# Mutating a minibinder against UPF0146 protein BRC83_07205

An arginine, set in a loop between a leucine and a glutamate, marks the site studied here on the UPF0146 protein BRC83_07205. Arginine can offer a partner both a positive charge and a long side chain to lie against.

Target sequence: MRRDTRDALAARLRRFDRLVEVGIGRRTDLAAALADAGATVVATDLRERPVPPGVTFVRDDVTDPDPSVYAGADAVYALNLPPELHRPARDAALAADAAFLFTTLGAEPPAVPAASETLPGETLYRAGRDPMPENP

Starting minibinder, 80 residues long: MPEYSFENNRHIVKREGYELQVWMDGDYLRVKPFDSGKTFEFRYPRKFVREVMEVELSMALDPTEEYEKMLDEIVDDLLQ

In silico complex, binder last:
């Protein structure tokens, strides 16, 4: 992913202490950046995937999720999320009382109601619980 | 076991409870994933064909040499 896009995503996600990435695939640099910044990051995918040091991998199908994967997460996030997974991923985040943040596969609009923010080279969508911003 | 076929100008990948159909419609990739009990259909600009196929096919196939070969063959055909 472009460095400016990754940095913008990291800036929006780094306020969360405990994160779950749904569908990490081959793109691991955001999870690595978040873990390097001190977050607890769990990465999930339908298939076993190598993950950077500091990231924990758990195989999980978000359409039939294991609740223990998401329990205690502050946010669930996904990159290039295929449209058929928007609702299941949102539902997994809602069940854990977590924020849900995602970008869409192929730059398509979200299949669930979501707020949007334009970033360099991407649109970040937010749904689910939106916890209070970090206060000084 | 996943099954592959090519019918009516569509690439079709099936497994128990899941079917993926993909084809080109002009400058758009059309994608019809089947998620148990519900059918969706999506379209993507041509420039996203490989990105989309990498994601959608990975939901139907385990990460194997067969997956990589099938991905390359389907993408090559879609983009020809």
């Amino acid at each position: 992913m472009r460095r400016d896009t990754r940095d913008a995503l990291a800036a929006r996600l780094r306020r969360f202490d405990r994160l779950v990435e749904v569908g990490i695939g081959r793109r691991t640099d955001l999870a690595a950046a978040l873990a390097d910044a001190g977050a607890t990051v769990v990465a999930t995918d339908l298939r076993e995937r190598p993950v950077p040091p500091g990231v924990t991998f758990v195989r999980d199908d978000v359409t039939d999720p294991d609740p223990s994967v998401y329990a205690g997460a502050d946010a669930v996030y996904a990159l290039n999320l295929p449209p058929e997974l928007h609702r299941p991923a949102r539902d997994a985040a809602l069940a854990a009382d977590a924020a849900f943040l995602f970008t869409t596969l192929g730059a398509e609009p979200p299949a669930v109601p979501a707020a949007s923010e334009t970033l360099p080279g991407e649109t970040l969508y937010r749904a689910g619980r939106d916890p209070m911003p970090e206060n000084p | 076991m996943p099954e592959y076929s090519f019918e009516n100008n569509r690439h079709i990948v099936k497994r128990e409870g899941y079917e993926l159909q993909v084809w080109m419609d002009g400058d758009y990739l059309r994608v019809k994933p089947f998620d148990s009990g519900k059918t969706f259909e999506f379209r993507y600009p041509r420039k996203f064909v490989r990105e989309v196929m990498e994601v959608e096919l990975s939901m139907a196939l385990d990460p194997t040499e067969e997956y990589e070969k099938m991905l390359d063959e389907i993408v090559d055909d879609l983009l020809q």

All structures were generated by a model, and the effects on binding were predicted from them rather than measured. Each variant was made by mutating the best design so far.

## Arginine 15 to glycine and aspartate 62 to glutamate

This pair was predicted to be beneficial and was carried forward. The starting design had no reliable placement on the target, but now Glu62, in a binder loop, lay against target Arg47 and formed a salt bridge with it. Gly15, on strand 2, made no steady contact. Either the longer acid or the removal of a positive charge could have helped.

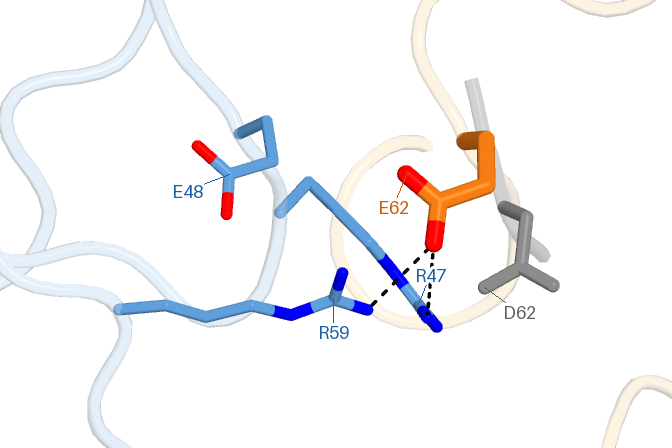
Aspartate 62 to glutamate, with the old side chain gray, the new one orange, and target Arg47, Glu48 and Arg59 blue. In every panel, a dashed line is a polar contact in that particular model; the discussion ignores those that don't recur across predictions.

## Leucine 61 to tyrosine

Tyrosine at this loop position was predicted to be strongly deleterious. Leu61 had only grazed target Arg47, which does little to explain why the model could no longer place the binder confidently.

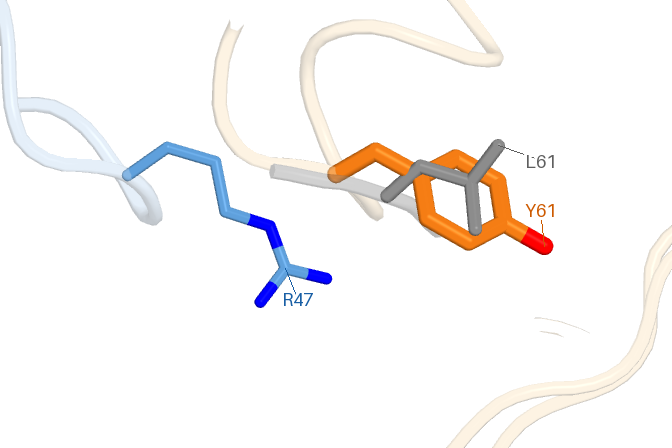
Leucine 61 to tyrosine near target Arg47, with the variant laid onto the earlier design's pose.

## Phenylalanine 42 to arginine and tyrosine 44 to phenylalanine

By the model, this variant was far less likely to bind. On strand 5, Phe42 had rested on target Pro83 and Glu84, and Tyr44 on target Leu105, Gly106 and Glu108. No dependable arrangement remained. Trading a ring for a charge was the more drastic change, but the lost hydroxyl may also have mattered.

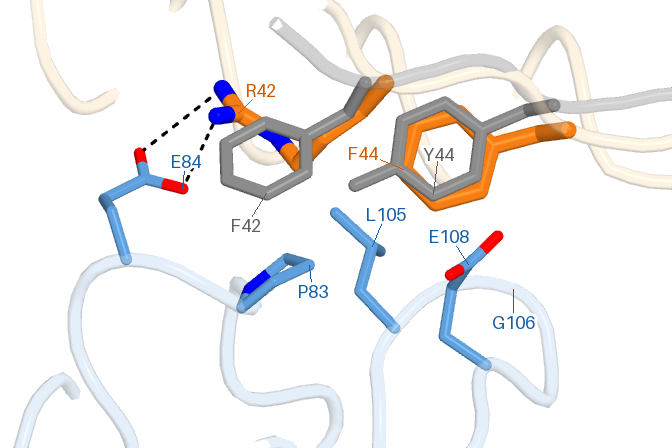
Phenylalanine 42 to arginine and tyrosine 44 to phenylalanine, with target Pro83, Glu84, Leu105, Gly106 and Glu108.

## Leucine 61 to phenylalanine

Phenylalanine here was predicted to be damaging. The leucine's light touch on target Arg47 gave way to an uncertain placement, suggesting that, in this design, tyrosine's hydroxyl had not been the only difficulty.

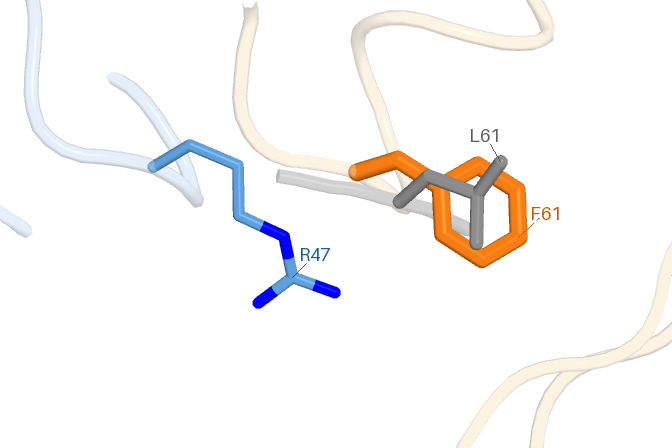
Leucine 61 to phenylalanine beside target Arg47.

## Arginine 43 to tyrosine and tyrosine 44 to histidine

These strand 5 mutations were predicted to be deleterious, and the binder's position became uncertain. Arg43 had merely brushed target Glu108, whereas Tyr44 had covered more of that loop. The smaller, more polar histidine is therefore a plausible cause, though it was not tested alone.

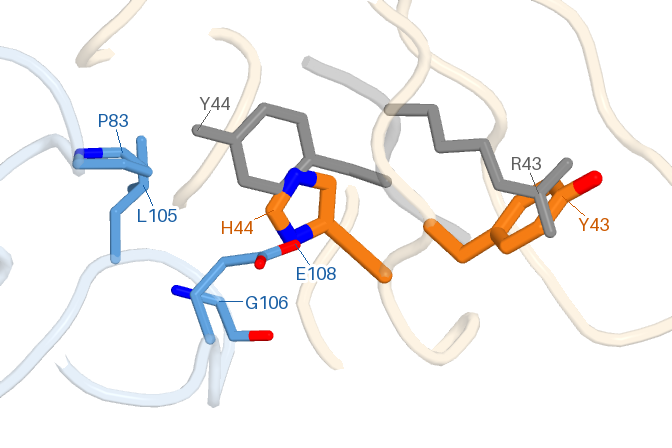
Arginine 43 to tyrosine and tyrosine 44 to histidine, with target Pro83, Leu105, Gly106 and Glu108.

## Aspartate 35 to isoleucine

Isoleucine on strand 4 was predicted to be highly advantageous, giving a new best design so far. Asp35 had lacked a steady partner, while Ile35 settled against target Thr63. Elsewhere in the binder, Ser36 gained a hydrogen bond to that threonine, Tyr18 gained one to target Glu84, and Phe40 came to rest on the same glutamate. Removing a negative charge near Glu84 may have let the sheet sit closer.

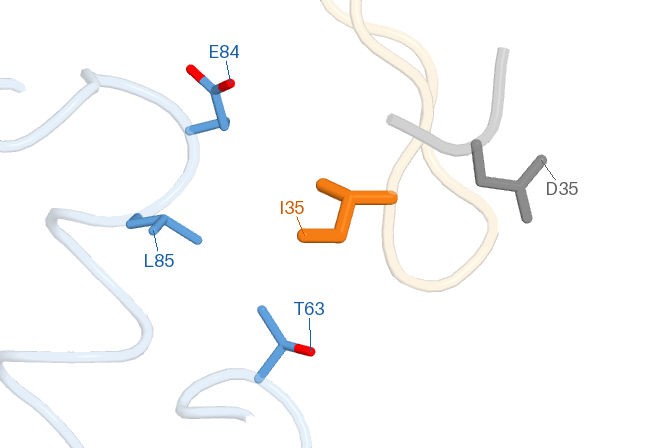
Aspartate 35 to isoleucine near target Thr63, Glu84 and Leu85, with the old binder laid onto the new pose.

## Serine 36 to glycine

With glycine in this loop, the model rated the design more likely to bind, and the mutation was kept. Gly36 scarcely reached target Thr63, losing the serine's hydrogen bond, and binder Tyr18 lost its bond to target Glu84. These contacts do not explain the gain, although glycine's backbone freedom might suit the turn.

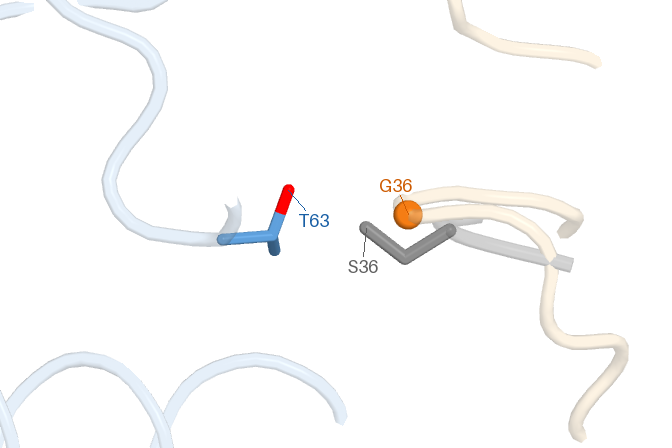
Serine 36 to glycine beside target Thr63.

## Valine 55 to tryptophan

This helix 1 mutation was predicted to be severely damaging. Val55 had nestled against target Pro82 and Leu105, and with tryptophan no convincing complex emerged. The large double ring probably could not fit a space suited to valine.

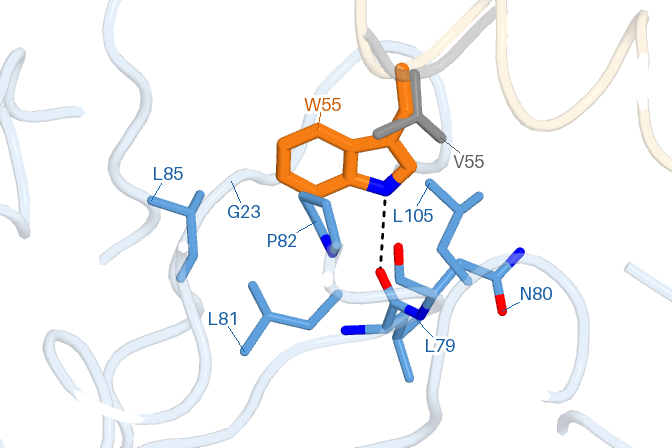
Valine 55 to tryptophan among target residues including Asn80, Pro82, Leu85 and Leu105.

## Glycine 15 to asparagine and leucine 61 to tyrosine

Together these mutations were predicted to be beneficial, and both were carried forward. Where Gly15 had skimmed target Arg47, Asn15 lay against it and made a backbone hydrogen bond. Tyr61 replaced the leucine's faint contacts with a backbone hydrogen bond to target Arg49, and binder Ile35 reached target Leu85. In exchange, target Arg47 lost a backbone hydrogen bond with binder Glu16 and its packing with binder Glu62.

Tyr61 alone had fared badly earlier, so its effect apparently depended on context, whether Asn15 or the intervening mutations at 35 and 36.

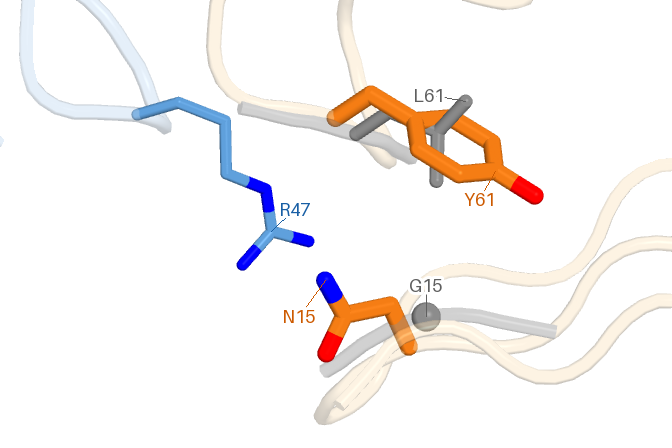
Glycine 15 to asparagine and leucine 61 to tyrosine around target Arg47.

## Phenylalanine 40 to alanine and methionine 59 to arginine

The combination was predicted to be strongly deleterious. Ala40, on strand 5, lost the ring's contact with target Glu84, and binder Ile35 came away from target Glu84 and Leu85. On helix 1, Arg59 kept methionine's contacts with target Leu46, Arg47 and Leu85 and added a salt bridge to Glu84. Further contacts appeared with target Arg26, Arg47 and Glu48. Lost packing, or the cost of placing a charge between leucines, presumably outweighed these additions.

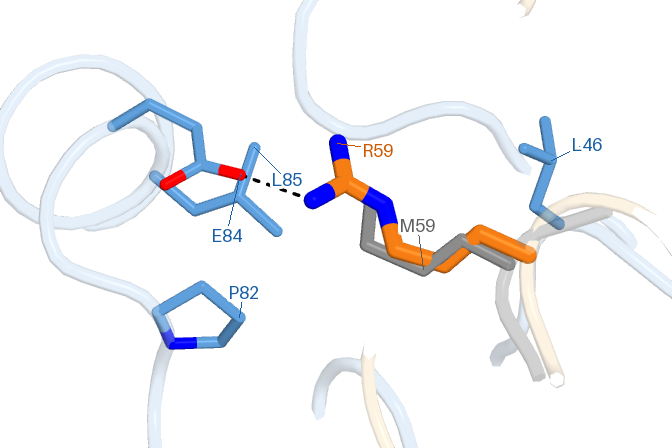
Methionine 59 to arginine, with target Leu46, Pro82, Glu84 and Leu85.

## Phenylalanine 48 to glutamine and glutamate 62 to serine

This variant was predicted to be neutral and was not adopted. Gln48, on helix 1, still lay on target Gly106 and added a hydrogen bond to its backbone. Ser62, like the glutamate by this stage, only brushed target Arg47, Glu48 and Arg49. Binder Glu51 lost its packing on target Leu105, and binder Glu54 its salt bridge with target Arg26, so gains and losses may have cancelled.

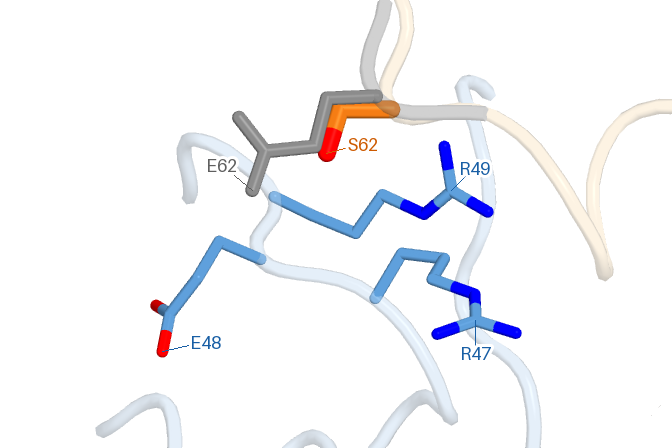
Glutamate 62 to serine beside target Arg47, Glu48 and Arg49.

## Asparagine 15 to aspartate and phenylalanine 40 to alanine

These mutations left the design less likely to bind, by the model. Asp15 formed a salt bridge with target Arg47 but gave up asparagine's packing and backbone hydrogen bond. Ala40 again lost touch with target Glu84, and binder Glu51 lost its hydrogen bond to target Gly106. Both variants containing Ala40 fell behind, which casts suspicion on it without isolating it.

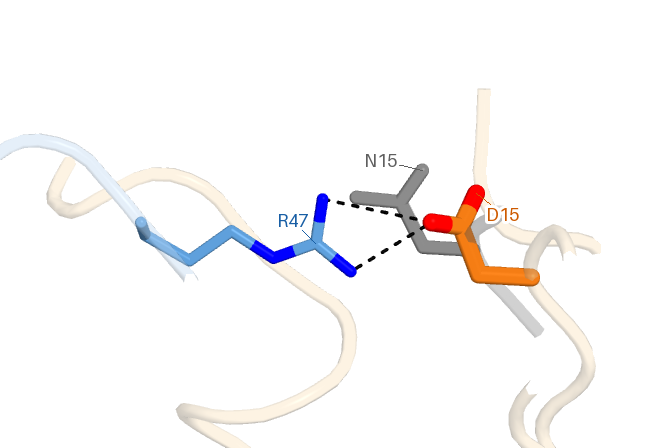
Asparagine 15 to aspartate next to target Arg47.

## Phenylalanine 48 to leucine

Leucine was predicted to be tolerated, but brought no advantage and was not kept. It covered target Gly106 as the ring had, although binder Tyr44, Glu51 and Glu54 lost contacts with target Gly106, Leu105 and Arg26, respectively. Position 48 seemed not to need an aromatic side chain.

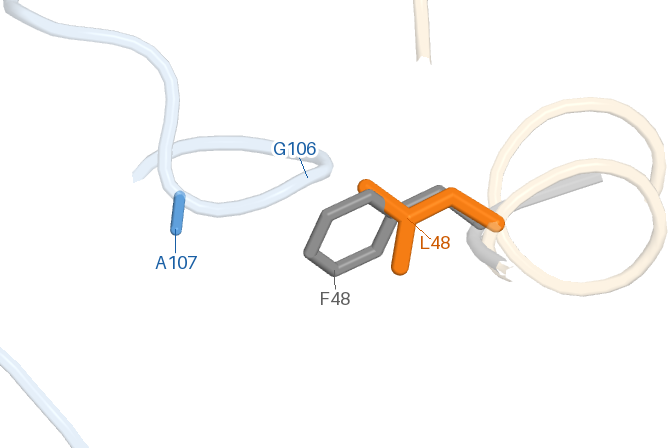
Phenylalanine 48 to leucine, with target Gly106 and Ala107.

## Isoleucine 35 to methionine and tyrosine 61 to glutamate

The model judged this pair much less likely to bind. Met35 still met target Thr63 and Leu85 but no longer Glu84. Glu61 lost the backbone hydrogen bond to target Arg49 and, despite its complementary charge, hardly engaged that residue or target Arg47. Either loss could have been responsible.

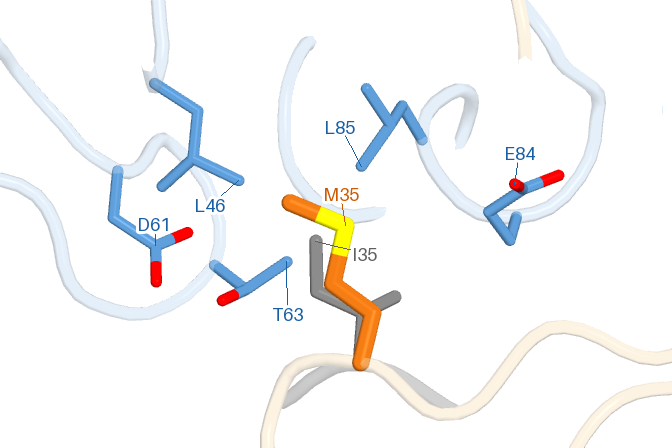
Isoleucine 35 to methionine, with target Leu46, Asp61, Thr63, Glu84 and Leu85.

## Glutamate 51 to aspartate

Shortening this helix 1 acid was predicted to be neutral, and glutamate stayed. Glu51 had leaned on target Leu105 and hydrogen-bonded to the backbone of target Gly106, whereas Asp51 only just reached the leucine. Those contacts apparently contributed little.

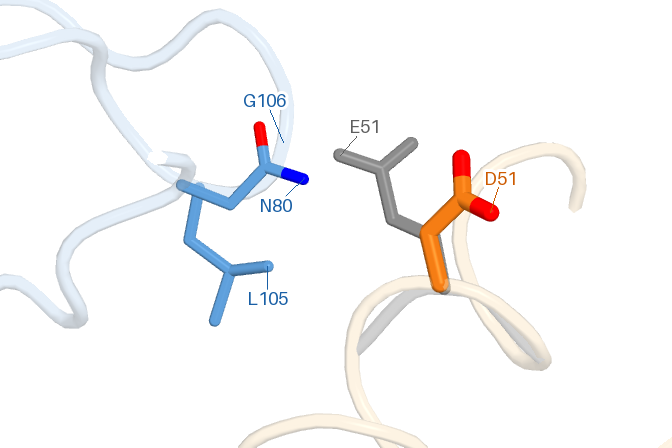
Glutamate 51 to aspartate near target Asn80, Leu105 and Gly106.

## Isoleucine 35 to tyrosine

Tyrosine here was predicted to be very damaging. It kept contact with target Thr63 and Leu85, reached target Leu46 and hydrogen-bonded to target Asp61, but, like methionine, left Glu84. Compact, branched isoleucine may seat the strand better than a longer side chain can.

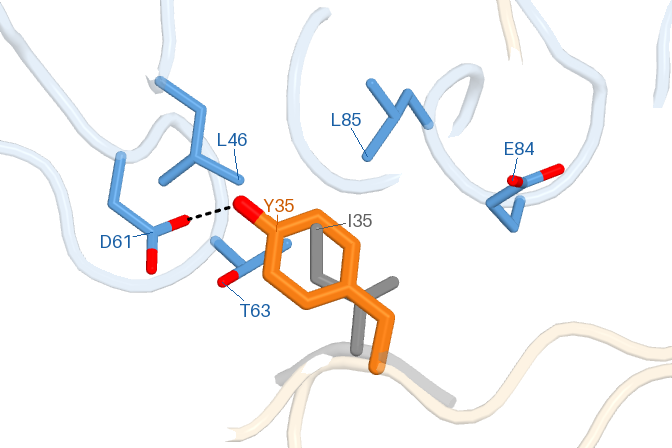
Isoleucine 35 to tyrosine, with target Leu46, Asp61, Thr63, Glu84 and Leu85.

## Glutamate 68 to phenylalanine

This helix 2 mutation was predicted to be tolerated, leaving the best design so far unchanged. A salt bridge with target Arg26 became ring packing against it, and the two ways of meeting an arginine seemed about equivalent here.

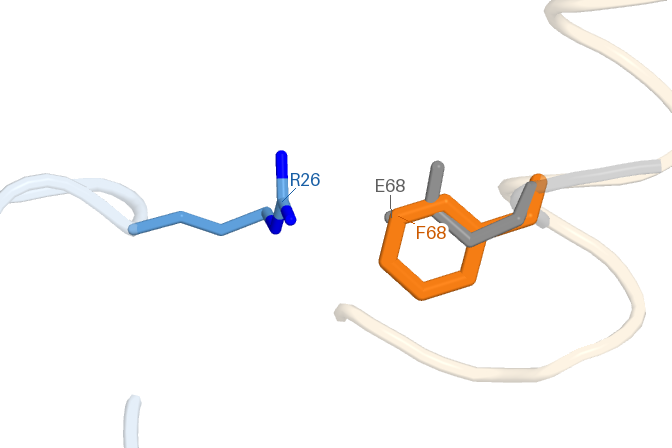
Glutamate 68 to phenylalanine beside target Arg26.

## Glutamate 16 to tyrosine and serine 58 to glutamate

A deleterious effect was predicted for this pair. The loop residue Glu16 had formed a salt bridge with target Arg47, which Tyr16 only grazed. Glu58, on helix 1, retained the backbone hydrogen bond to target Arg49 and added a salt bridge with target Arg26, while binder Ile35 slipped off target Leu85. The new charge pair seemingly did not repay the losses.

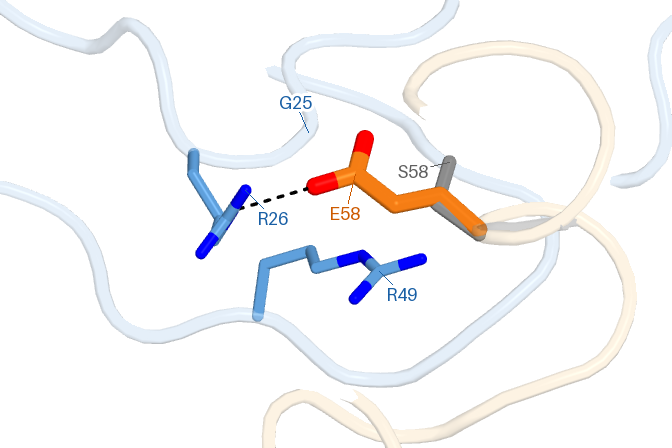
Serine 58 to glutamate, with target Gly25, Arg26 and Arg49.

## Proline 33 to tyrosine

By the model, tyrosine at this strand 4 position made binding far less likely. Pro33 had sat against target Glu84, and the variant could not be placed reliably. The bulky ring may have crowded the glutamate, or losing proline may have reshaped the strand.

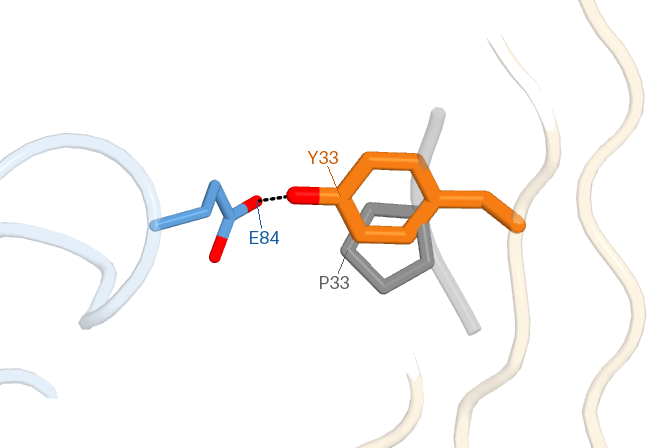
Proline 33 to tyrosine beside target Glu84.

## The best design and what the predictions favor

Best design overall: MPEYSFENNRHIVKNEGYELQVWMDGDYLRVKPFIGGKTFEFRYPRKFVREVMEVELSMAYEPTEEYEKMLDEIVDDLLQ

This design carried arginine 15 to asparagine, aspartate 35 to isoleucine, serine 36 to glycine, leucine 61 to tyrosine and aspartate 62 to glutamate. The model placed it confidently and rated it far more likely to bind than the start.

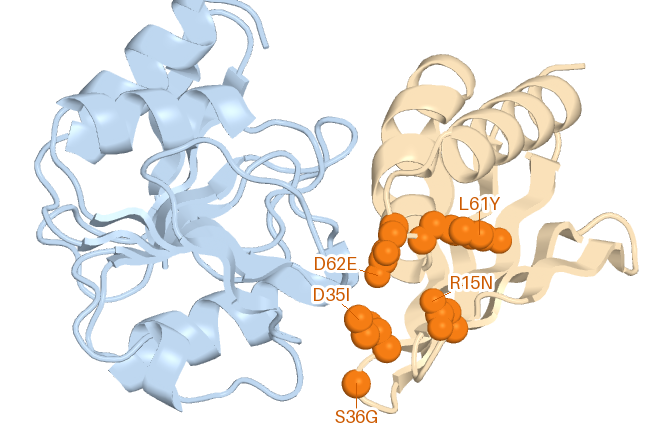
The final complex, with the target pale blue, the binder pale orange and side chains that differ from the start as orange spheres.

The predictions favor a closely fitted, nonpolar binder surface around the target's Pro83, Glu84 and Leu85 helix. The binder's sheet supplied compact Pro33, branched Ile35 followed by glycine, and the rings of Phe40 and Phe42. Beside them, binder Tyr44 covered target Gly106 and Glu108, small Val55 met target Pro82 and Leu105, and uncharged Met59 lay against target Leu46 and Leu85.

At target Arg47 and Arg49, the predictions favor backbone hydrogen bonds, here involving binder Asn15, Ser58, Met59 and Tyr61, supported by an acid at 16. Binder positions 48, 51 and 68 allowed some latitude. The predictions argue against bulky rings at 33, 35 and 55, and more tentatively against replacing the aromatic residues at 40, 42 and 44. A ring at 61 was favored only in the later design with Asn15, and an extra salt bridge was no assurance of a better prediction when existing packing was lost.